# Swaps in a minibinder against an Archaeoglobus fulgidus protein

The target was the probable deoxyuridine 5'-triphosphate nucleotidohydrolase of Archaeoglobus fulgidus.

Target sequence: MAVLSGDEIRKLIQKEGLIRDYVDLETQIQPNGFDCTLRSVYRLRGCGRVDFDNSRRELPELEEVEFRDWVYLPKGVYRAKLNEVVRLGNDIMAIARPRSTLIRCGANVLTAVWDAGYEGRSEVSIVVHNDYGIWLSRNARIIQLVFIRLSSPTKGYEGVYKGENIDS

Starting binder: VRRRRRRNERELSRFLRLARRYLRARRNGSSGRRIRRELRRLRRAARRMSDPELQEGAEQQVRRAARN

Here is the predicted structure of the unmutated complex.
């Protein structure tokens, strides 16, 4: 009804391209969500600035943490890019939570809301609280998306991040 | 690629086992000689990793663990 099941997500992937660039559909489909995977990790290298209307918004510069198969992240805050590109119609939004394995390793994954009408390869924040750090593999499943059908369609997302990272 | 990936996974698993052993020795109040021996083994395992990015990560993990 309101939250999409794994079968509904699979159908929307196949018929409408709800999600693309995943690693393995069957592993990533969950009973009531979809697990997204780690593509790349970045350190924050600057101060940020946030205001009401975004006219003075400044994002910190990023420094990529290069790795092949595995990356070690000591305690700290990172930005990360997911593999998956999400394409939402005007009647579906999404939220996400970290996989429980990340939580049990003392790490959090912070996300914004996916507004209806959004399309892009999303970025998330990884916060490692564990003093001993964490090892993440390339394509590690780090969050689960939960898709929520709006009670009525909306005009759709037209913010600055629409189309972000699709080609990168 | 398949042999490199398997070797890297084996090396990382061995390193993490040694890291657990070192941390356990510190937590259990082992002798300074025992703790230094375990740390040497851990450092050696990190330096001997075949993949440079794994080596760098492992050495960083060791520096943080030894600092605590």
């Amino acid at each position: 009804m309101a939250v999409l099941s794994g079968d509904e997500i699979r159908k929307l992937i196949q018929k409408e391209g709800l999600i693309r660039d995943y690693v393995d559909l069957e592993t990533q489909i969950q009973p009531n969500g979809f697990d997204c995977t780690l593509r790349s990790v970045y350190r924050l290298r600057g101060c940020g600035r946030v205001d009401f209307d975004n006219s003075r918004r400044e994002l910190p510069e990023l420094e990529e943490v290069e790795f092949r198969d595995w990356v070690y992240l000591p305690k700290g805050v990172y930005r990360a890019k997911l593999n998956e590109v999400v394409r939402l119609g005007n009647d579906i939004m999404a939220i996400a939570r970290p996989r429980s394995t990340l939580i049990r390793c003392g790490a959090n994954v912070l996300t914004a809301v996916w507004d209806a009408g959004y399309e892009g390869r999303s970025e998330v924040s990884i916060v490692v609280h564990n003093d001993y750090g964490i090892w993440l593999s390339r394509n590690a499943r780090i969050i689960q998306l939960v898709f929520i059908r709006l009670s009525s369609p909306t005009k759709g997302y037209e913010g600055v991040y629409k189309g972000e990272n699709i080609d990168s | 690629v398949r042999r490199r990936r398997r070797r890297n996974e084996r090396e990382l698993s061995r390193f993490l086992r040694l890291a657990r052993r070192y941390l356990r020795a510190r937590r259990n109040g082992s002798s300074g000689r025992r703790i230094r021996r375990e740390l040497r083994r851990l450092r050696r395992a990190a330096r001997r990793m075949s993949d440079p990015e794994l080596q760098e990560g492992a050495e960083q993990q060791v520096r943080r663990a030894a600092r605590n």

Every structure and effect reported here came from computational prediction rather than measurement.

## Around target Trp70 and Trp135

The E53D/L54M variant of the binder was predicted to gain a great deal of affinity and became the running best. Both helix 3 positions kept their partners: residue 53 lay against target Phe67, and residue 54 against target Trp70 and Trp135. A close approach of like charges between binder Asp51 and target Asp69 disappeared. Flexible methionine may have fitted the two indole rings better than branched leucine, and reduced repulsion may have helped, but neither swap was tested alone.

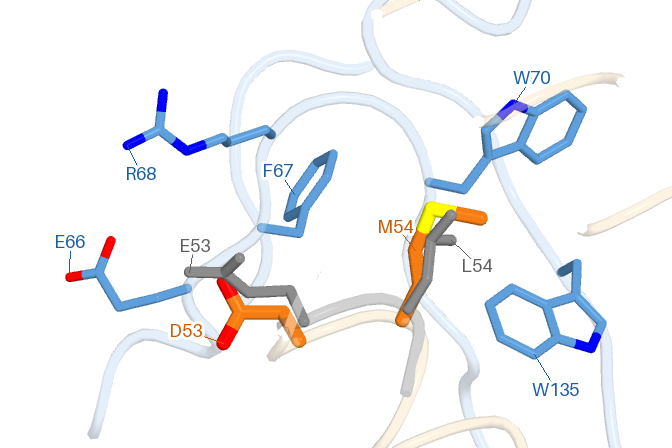
L54M and E53D are shown with target Glu66, Phe67, Arg68, Trp70 and Trp135, with old side chains gray, new ones orange and target residues blue. Throughout, dashed lines are the polar contacts of just the one model drawn; the text counts only contacts that most of the models share.

The binder with E9Y was expected to bind about as avidly as the running best, and the swap was not kept. Glu9 in binder helix 1 had rested against target Trp70, whereas tyrosine only grazed it. Binder Asp53 picked up a contact with target Glu66. An aromatic ring placed near tryptophan thus did not guarantee close packing.

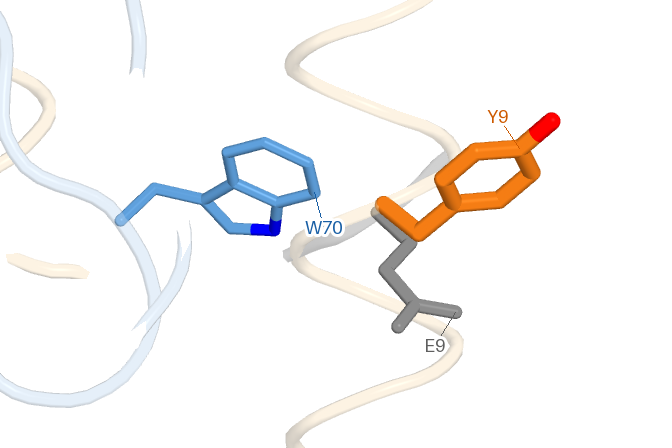
E9Y is shown beside target Trp70.

Modeling of L16S with A58W indicated severely impaired binding, and the mutant was dropped. Binder Leu16 and Ala58 had flanked target Trp135 from helices 1 and 3, but the mutant could not be placed reliably on the target. Serine may have removed useful nonpolar surface, or tryptophan may have overfilled the space occupied by alanine.

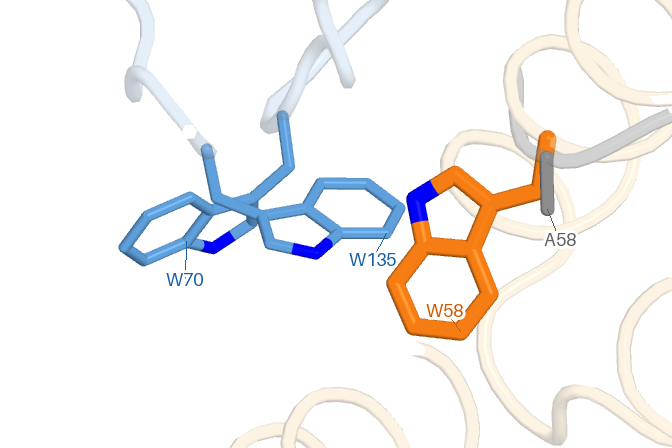
A58W is shown near target Trp70 and Trp135, with the old binder laid onto the new pose.

E9D in the binder was expected to raise affinity slightly and was carried forward. Where glutamate had packed against target Trp70, aspartate formed a hydrogen bond with it. The shorter side chain probably positioned its carboxylate to accept a bond from the indole NH, an interaction that neither glutamate nor tyrosine had made.

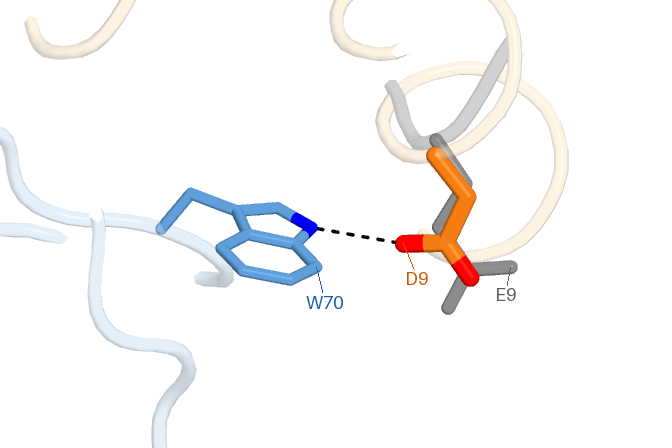
E9D is drawn with target Trp70.

The R5H variant lost predicted affinity and was set aside. Arg5 in binder helix 1 had lain against target Asp69, and histidine kept that contact while adding a hydrogen bond. However, binder Leu16 no longer packed against target Trp135. Histidine is mostly uncharged at neutral pH, so the new bond may not have made up for the loss of both that packing and a positive charge beside the target's carboxylate.

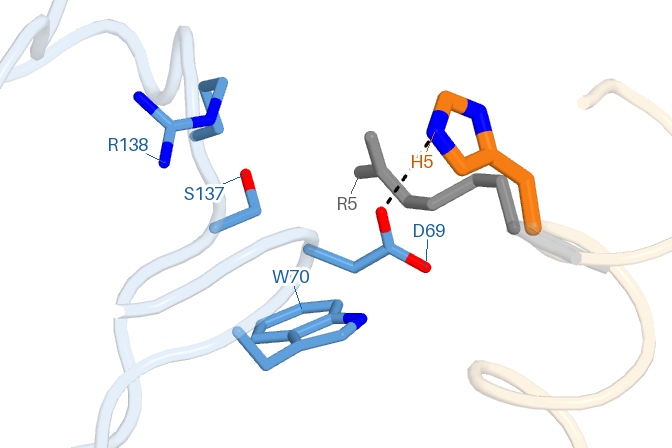
R5H is shown among target Asp69, Trp70, Ser137 and Arg138.

## Around target Tyr72, Pro74 and Tyr132

The binder with Q61K was predicted to bind far less avidly than the running best and was discarded. Gln61 in binder helix 3 had packed against target Tyr72 and hydrogen-bonded to target Trp135. Lysine retained the packing but bonded to the backbone of target Tyr132 instead. Binder Leu16 also lost contact with target Trp135, as did binder Gln60 with target Tyr72. This single swap suggested that a neutral amide suited the aromatic site much better than a longer, charged side chain.

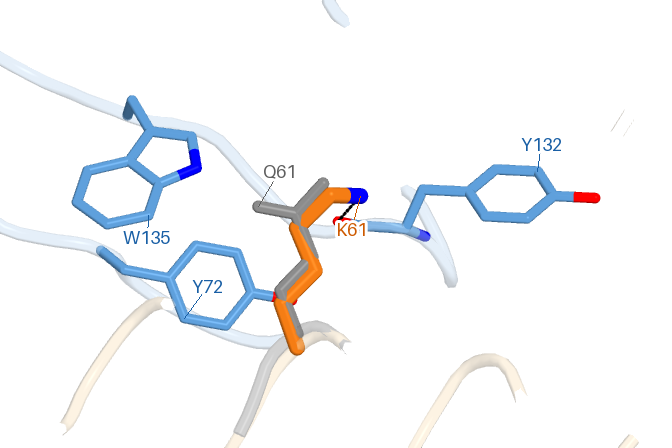
Q61K is shown with target Tyr72, Tyr132 and Trp135.

When D51E, Q61V and N68W were modeled together, binding appeared essentially unaffected, and the running best stood. Binder loop residue 51 only brushed target Arg68 in either form. Binder Val61 stayed against target Tyr72 and met target Trp135 through packing in place of a hydrogen bond, while the binder's terminal Trp68 settled against target Tyr132.

Elsewhere, binder Arg5 gained a hydrogen bond to target Ser137, and binder Asp53 one to the backbone of target Arg68. Binder Phe15 replaced Leu16 against target Trp135, and binder Gln60 left target Pro74. These gains and losses may have canceled out.

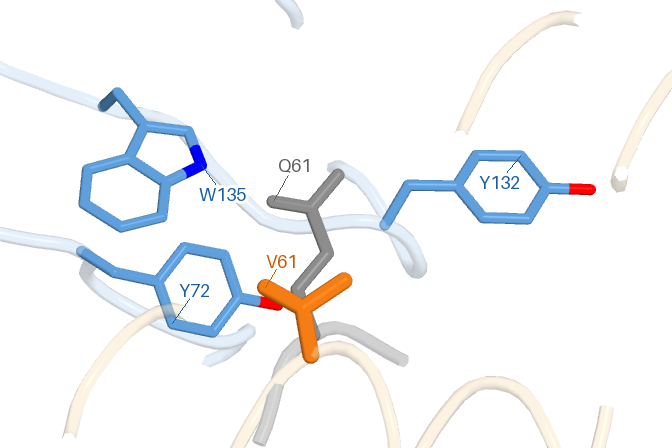
Q61V is drawn beside target Tyr72, Tyr132 and Trp135.

L23I and Q60E in the binder were expected to raise affinity, and both entered the running best. Residue 23 in binder helix 1 remained against target Tyr132. Residue 60 in helix 3 kept its contact with target Tyr72 but gave up target Pro74. No new contact explained the improvement, and the effects of shape and charge could not be separated.

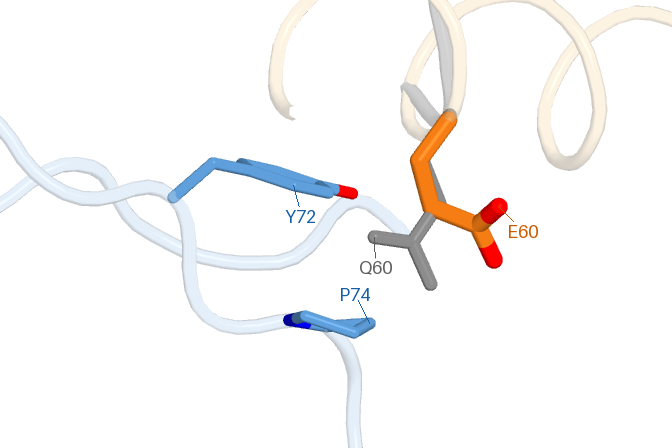
Q60E is shown with target Tyr72 and Pro74.

The R14D/L42A/N68L variant gained computed affinity and became the running best. Binder positions 14 and 42, in helices 1 and 2, had no consistent contact with the target before or after. At the binder's C-terminus, leucine packed against target Asp131 and Tyr132, where asparagine had found no stable partner. Added nonpolar packing was a plausible cause, although the other swaps could have acted through charge or folding.

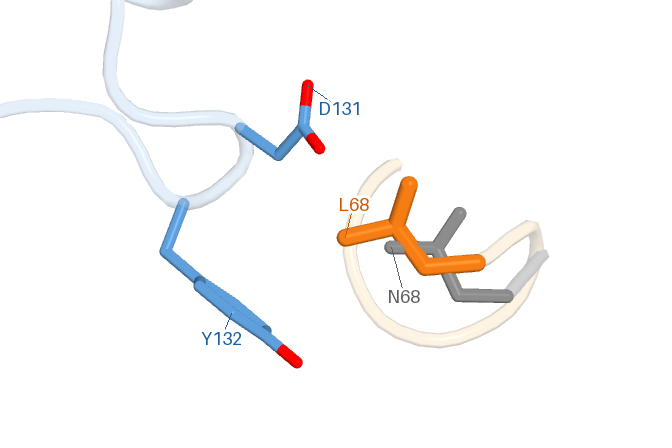
N68L is shown next to target Asp131 and Tyr132.

The binder with L12Y, A58W and R64Y was predicted to bind far less avidly than the running best and was not retained. Binder Leu12 had contacted target Trp70 and Trp135, binder Ala58 target Trp135, and binder Arg64 target Pro74. With aromatic rings at all these positions, no dependable binding arrangement emerged. A58W had also been present in the earlier mutant that could not be placed, which suggested crowding near target Trp135 without isolating the cause.

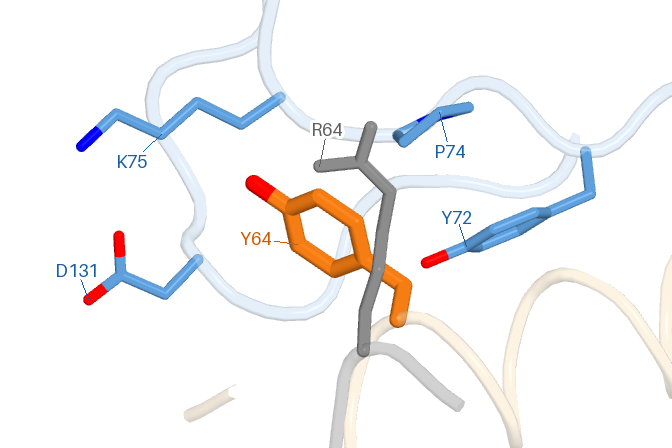
R64Y is drawn with target Tyr72, Pro74, Lys75 and Asp131.

The modeled combination of R4D, E60M and R64W appeared to impair binding greatly and was rejected. Arg4 in binder helix 1 had formed a salt bridge with target Asp69 despite lying near the positive target Arg68, whereas aspartate made no lasting contact. Binder Met60 reached target Pro74 as well as Tyr72, and Trp64 preserved the binder's existing contact with that proline.

Binder Arg2 took over the salt bridge and leaned on target Arg68. However, binder Arg5 left target Asp69, binder Asp51 came close to that same negative charge, and binder Leu16 left target Trp135. Disruption along helix 1 may have outweighed the extra packing on helix 3.

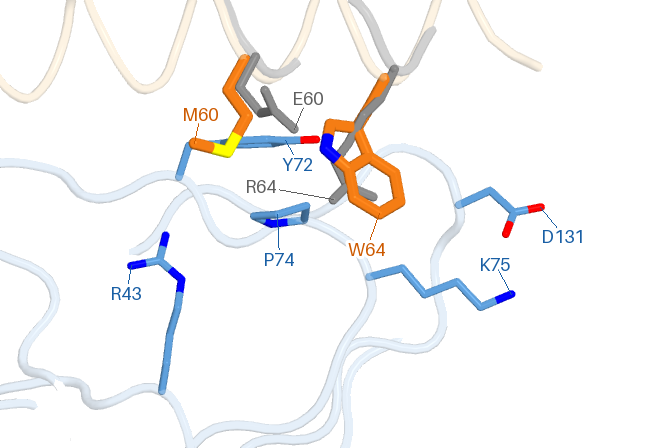
R64W and E60M are shown with target Arg43, Tyr72, Pro74, Lys75 and Asp131.

R20N, R27Q and R34E in the binder were expected to raise affinity slightly, and all were kept. Gln27 in binder helix 1 formed a hydrogen bond with target Tyr132, where arginine had made no persistent contact. Binder positions 20 and 34 remained without regular target partners. Either the new bond or the binder's lower positive charge could have contributed.

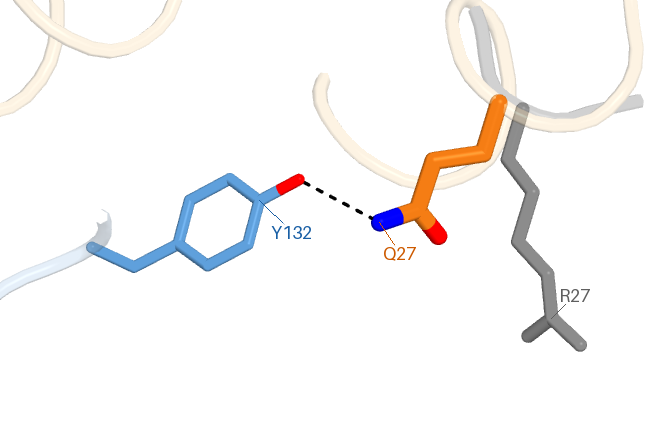
R27Q is shown beside target Tyr132.

## The target's Glu66–Asp69 loop and adjoining strands

The R5N/Q61V variant was predicted to lose affinity and was dropped. Binder Asn5 scarcely reached target Asp69, and binder Val61 again packed against target Tyr72 and Trp135 without the hydrogen bond. Binder Arg4 moved away from target Arg68 and lost its salt bridge to target Asp69, which now lay near the negative binder Asp9. Binder Leu16 also left target Trp135.

New contacts from binder Val1 and Pro52 to target Asp24 and Arg68, respectively, apparently did not compensate. Because Q61V had been tolerated in another combination and R5H had been unfavorable alone, removal of binder Arg5 was a plausible contributor.

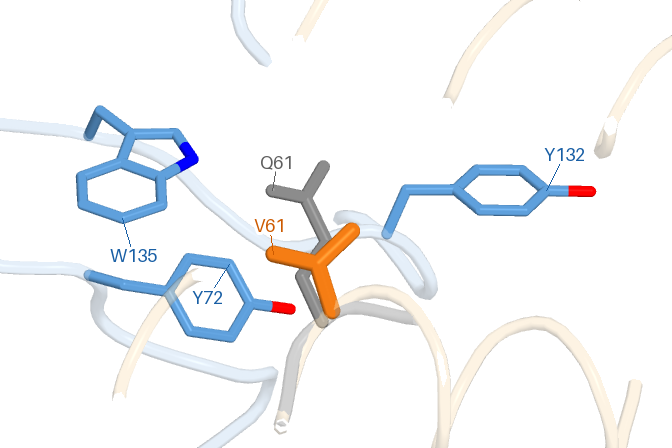
Q61V is shown among target Tyr72, Tyr132 and Trp135.

The binder with D53Q and E60A was expected to bind less avidly than the running best, so neither helix 3 swap was kept. Binder Asp53 had touched target Glu66 and Phe67, while glutamine retained only the phenylalanine. Binder Ala60 packed against target Tyr72, which glutamate had only skimmed in this comparison. Both swaps removed a negative charge, but the small contact changes did not clearly explain the decline.

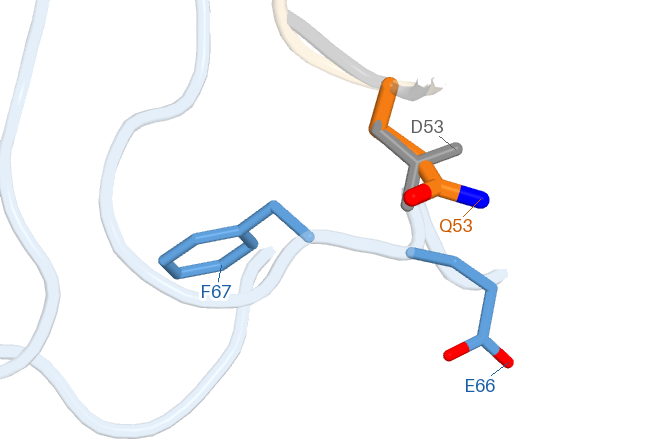
D53Q is drawn with target Glu66 and Phe67.

Modeling of R2S indicated slightly enhanced binding, and this mutant became the running best. Neither arginine nor serine at this position in the binder's N-terminal loop engaged the target consistently, so the contacts offered no explanation.

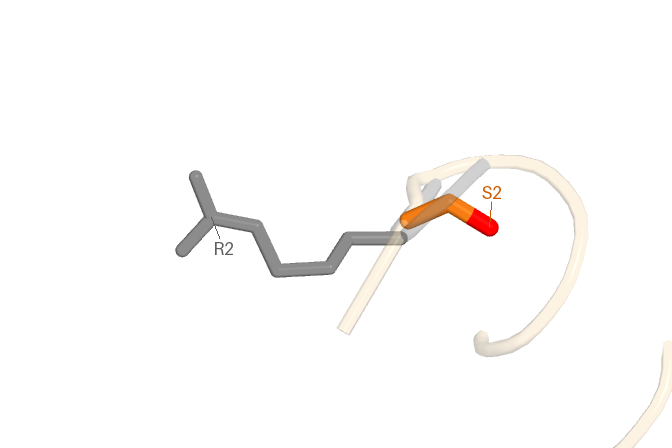
R2S is shown with no target residue close enough to be drawn.

D53M and A58M in the binder were expected to leave affinity roughly intact and were not adopted. Binder Met53 extended its packing from target Phe67 to the neighboring Glu66 and Arg68, and binder Met58 lay against target Trp135 as alanine had. Binder Arg4 no longer sat close to target Arg68. Position 58 thus seemed to have room for a flexible side chain, although the wider contacts brought no net predicted benefit.

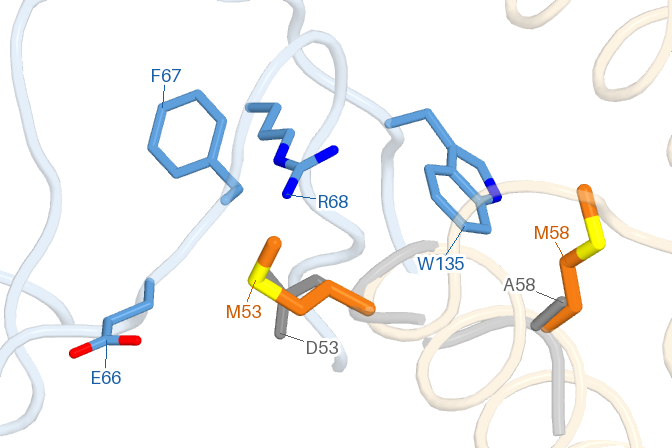
D53M and A58M are shown with target Glu66, Phe67, Arg68 and Trp135.

The N8D/Q61H variant lost predicted affinity and was set aside. Asn8 in binder helix 1 had hydrogen-bonded to target Asp69. Aspartate instead formed a salt bridge with target Arg68 while bringing a like charge near target Asp69. Binder His61 preserved both the packing against target Tyr72 and the hydrogen bond to target Trp135.

Target Arg68 also gained packing and a salt bridge from binder Asp51, but now lay near binder Arg7, and binder Leu16 lost target Trp135. Repulsion and lost contacts may have cost more than the salt bridges supplied.

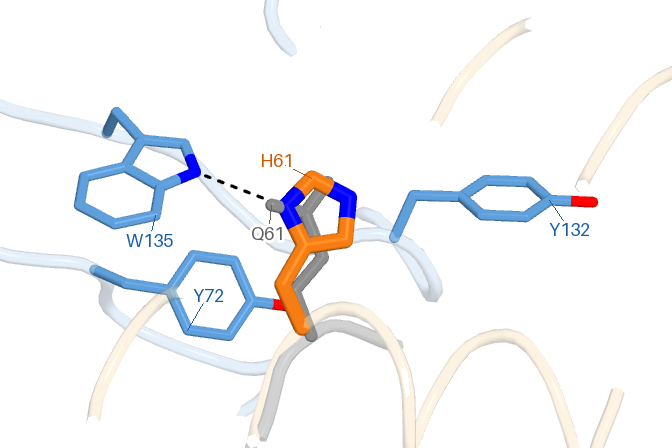
Q61H is drawn with target Tyr72, Tyr132 and Trp135.

## The interface as a whole

The best design overall carried R2S, E9D, R14D, R20N, L23I, R27Q, R34E, L42A, E53D, L54M, Q60E and N68L. It was predicted to bind far better than the starting binder, and its interface was modeled with confidence.

Final binder: VSRRRRRNDRELSDFLRLANRYIRARQNGSSGREIRRELRRARRAARRMSDPDMQEGAEEQVRRAARL

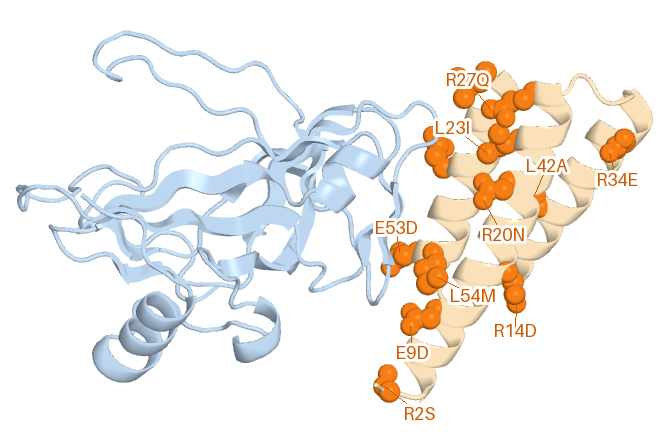
The final complex is shown with the target pale blue, the binder pale orange and the side chains that differ from the start as orange spheres.

The predictions favored a binder that surrounded target Trp70 and Trp135 with nonaromatic, hydrophobic side chains, supplied by binder Leu12, Leu16, Met54 and Ala58. Binder Asp9 and Gln61 added hydrogen bonds to those tryptophans. Beside target Asp69, the preferred binder residues were positive Arg4 and Arg5 and a neutral hydrogen-bond donor, Asn8.

Around this center, the favored binder met target Tyr132 with nonpolar Ile23 and Leu68 and the amide of Gln27. Its acidic Asp53 and Glu60 lay against target Phe67 and Tyr72, and its Arg64 against target Pro74. These peripheral preferences were less certain because they came from combined swaps.

The predictions argued against lysine at binder position 61 and histidine at position 5. Less directly, they disfavored acidic residues at binder positions 4 and 8, serine at 16, and bulky aromatic rings at 12, 58 and 64. Several weaker mutants, and one neutral mutant, lost the contact between binder Leu16 and target Trp135, and no mutant that lost it improved predicted binding, whatever it gained elsewhere.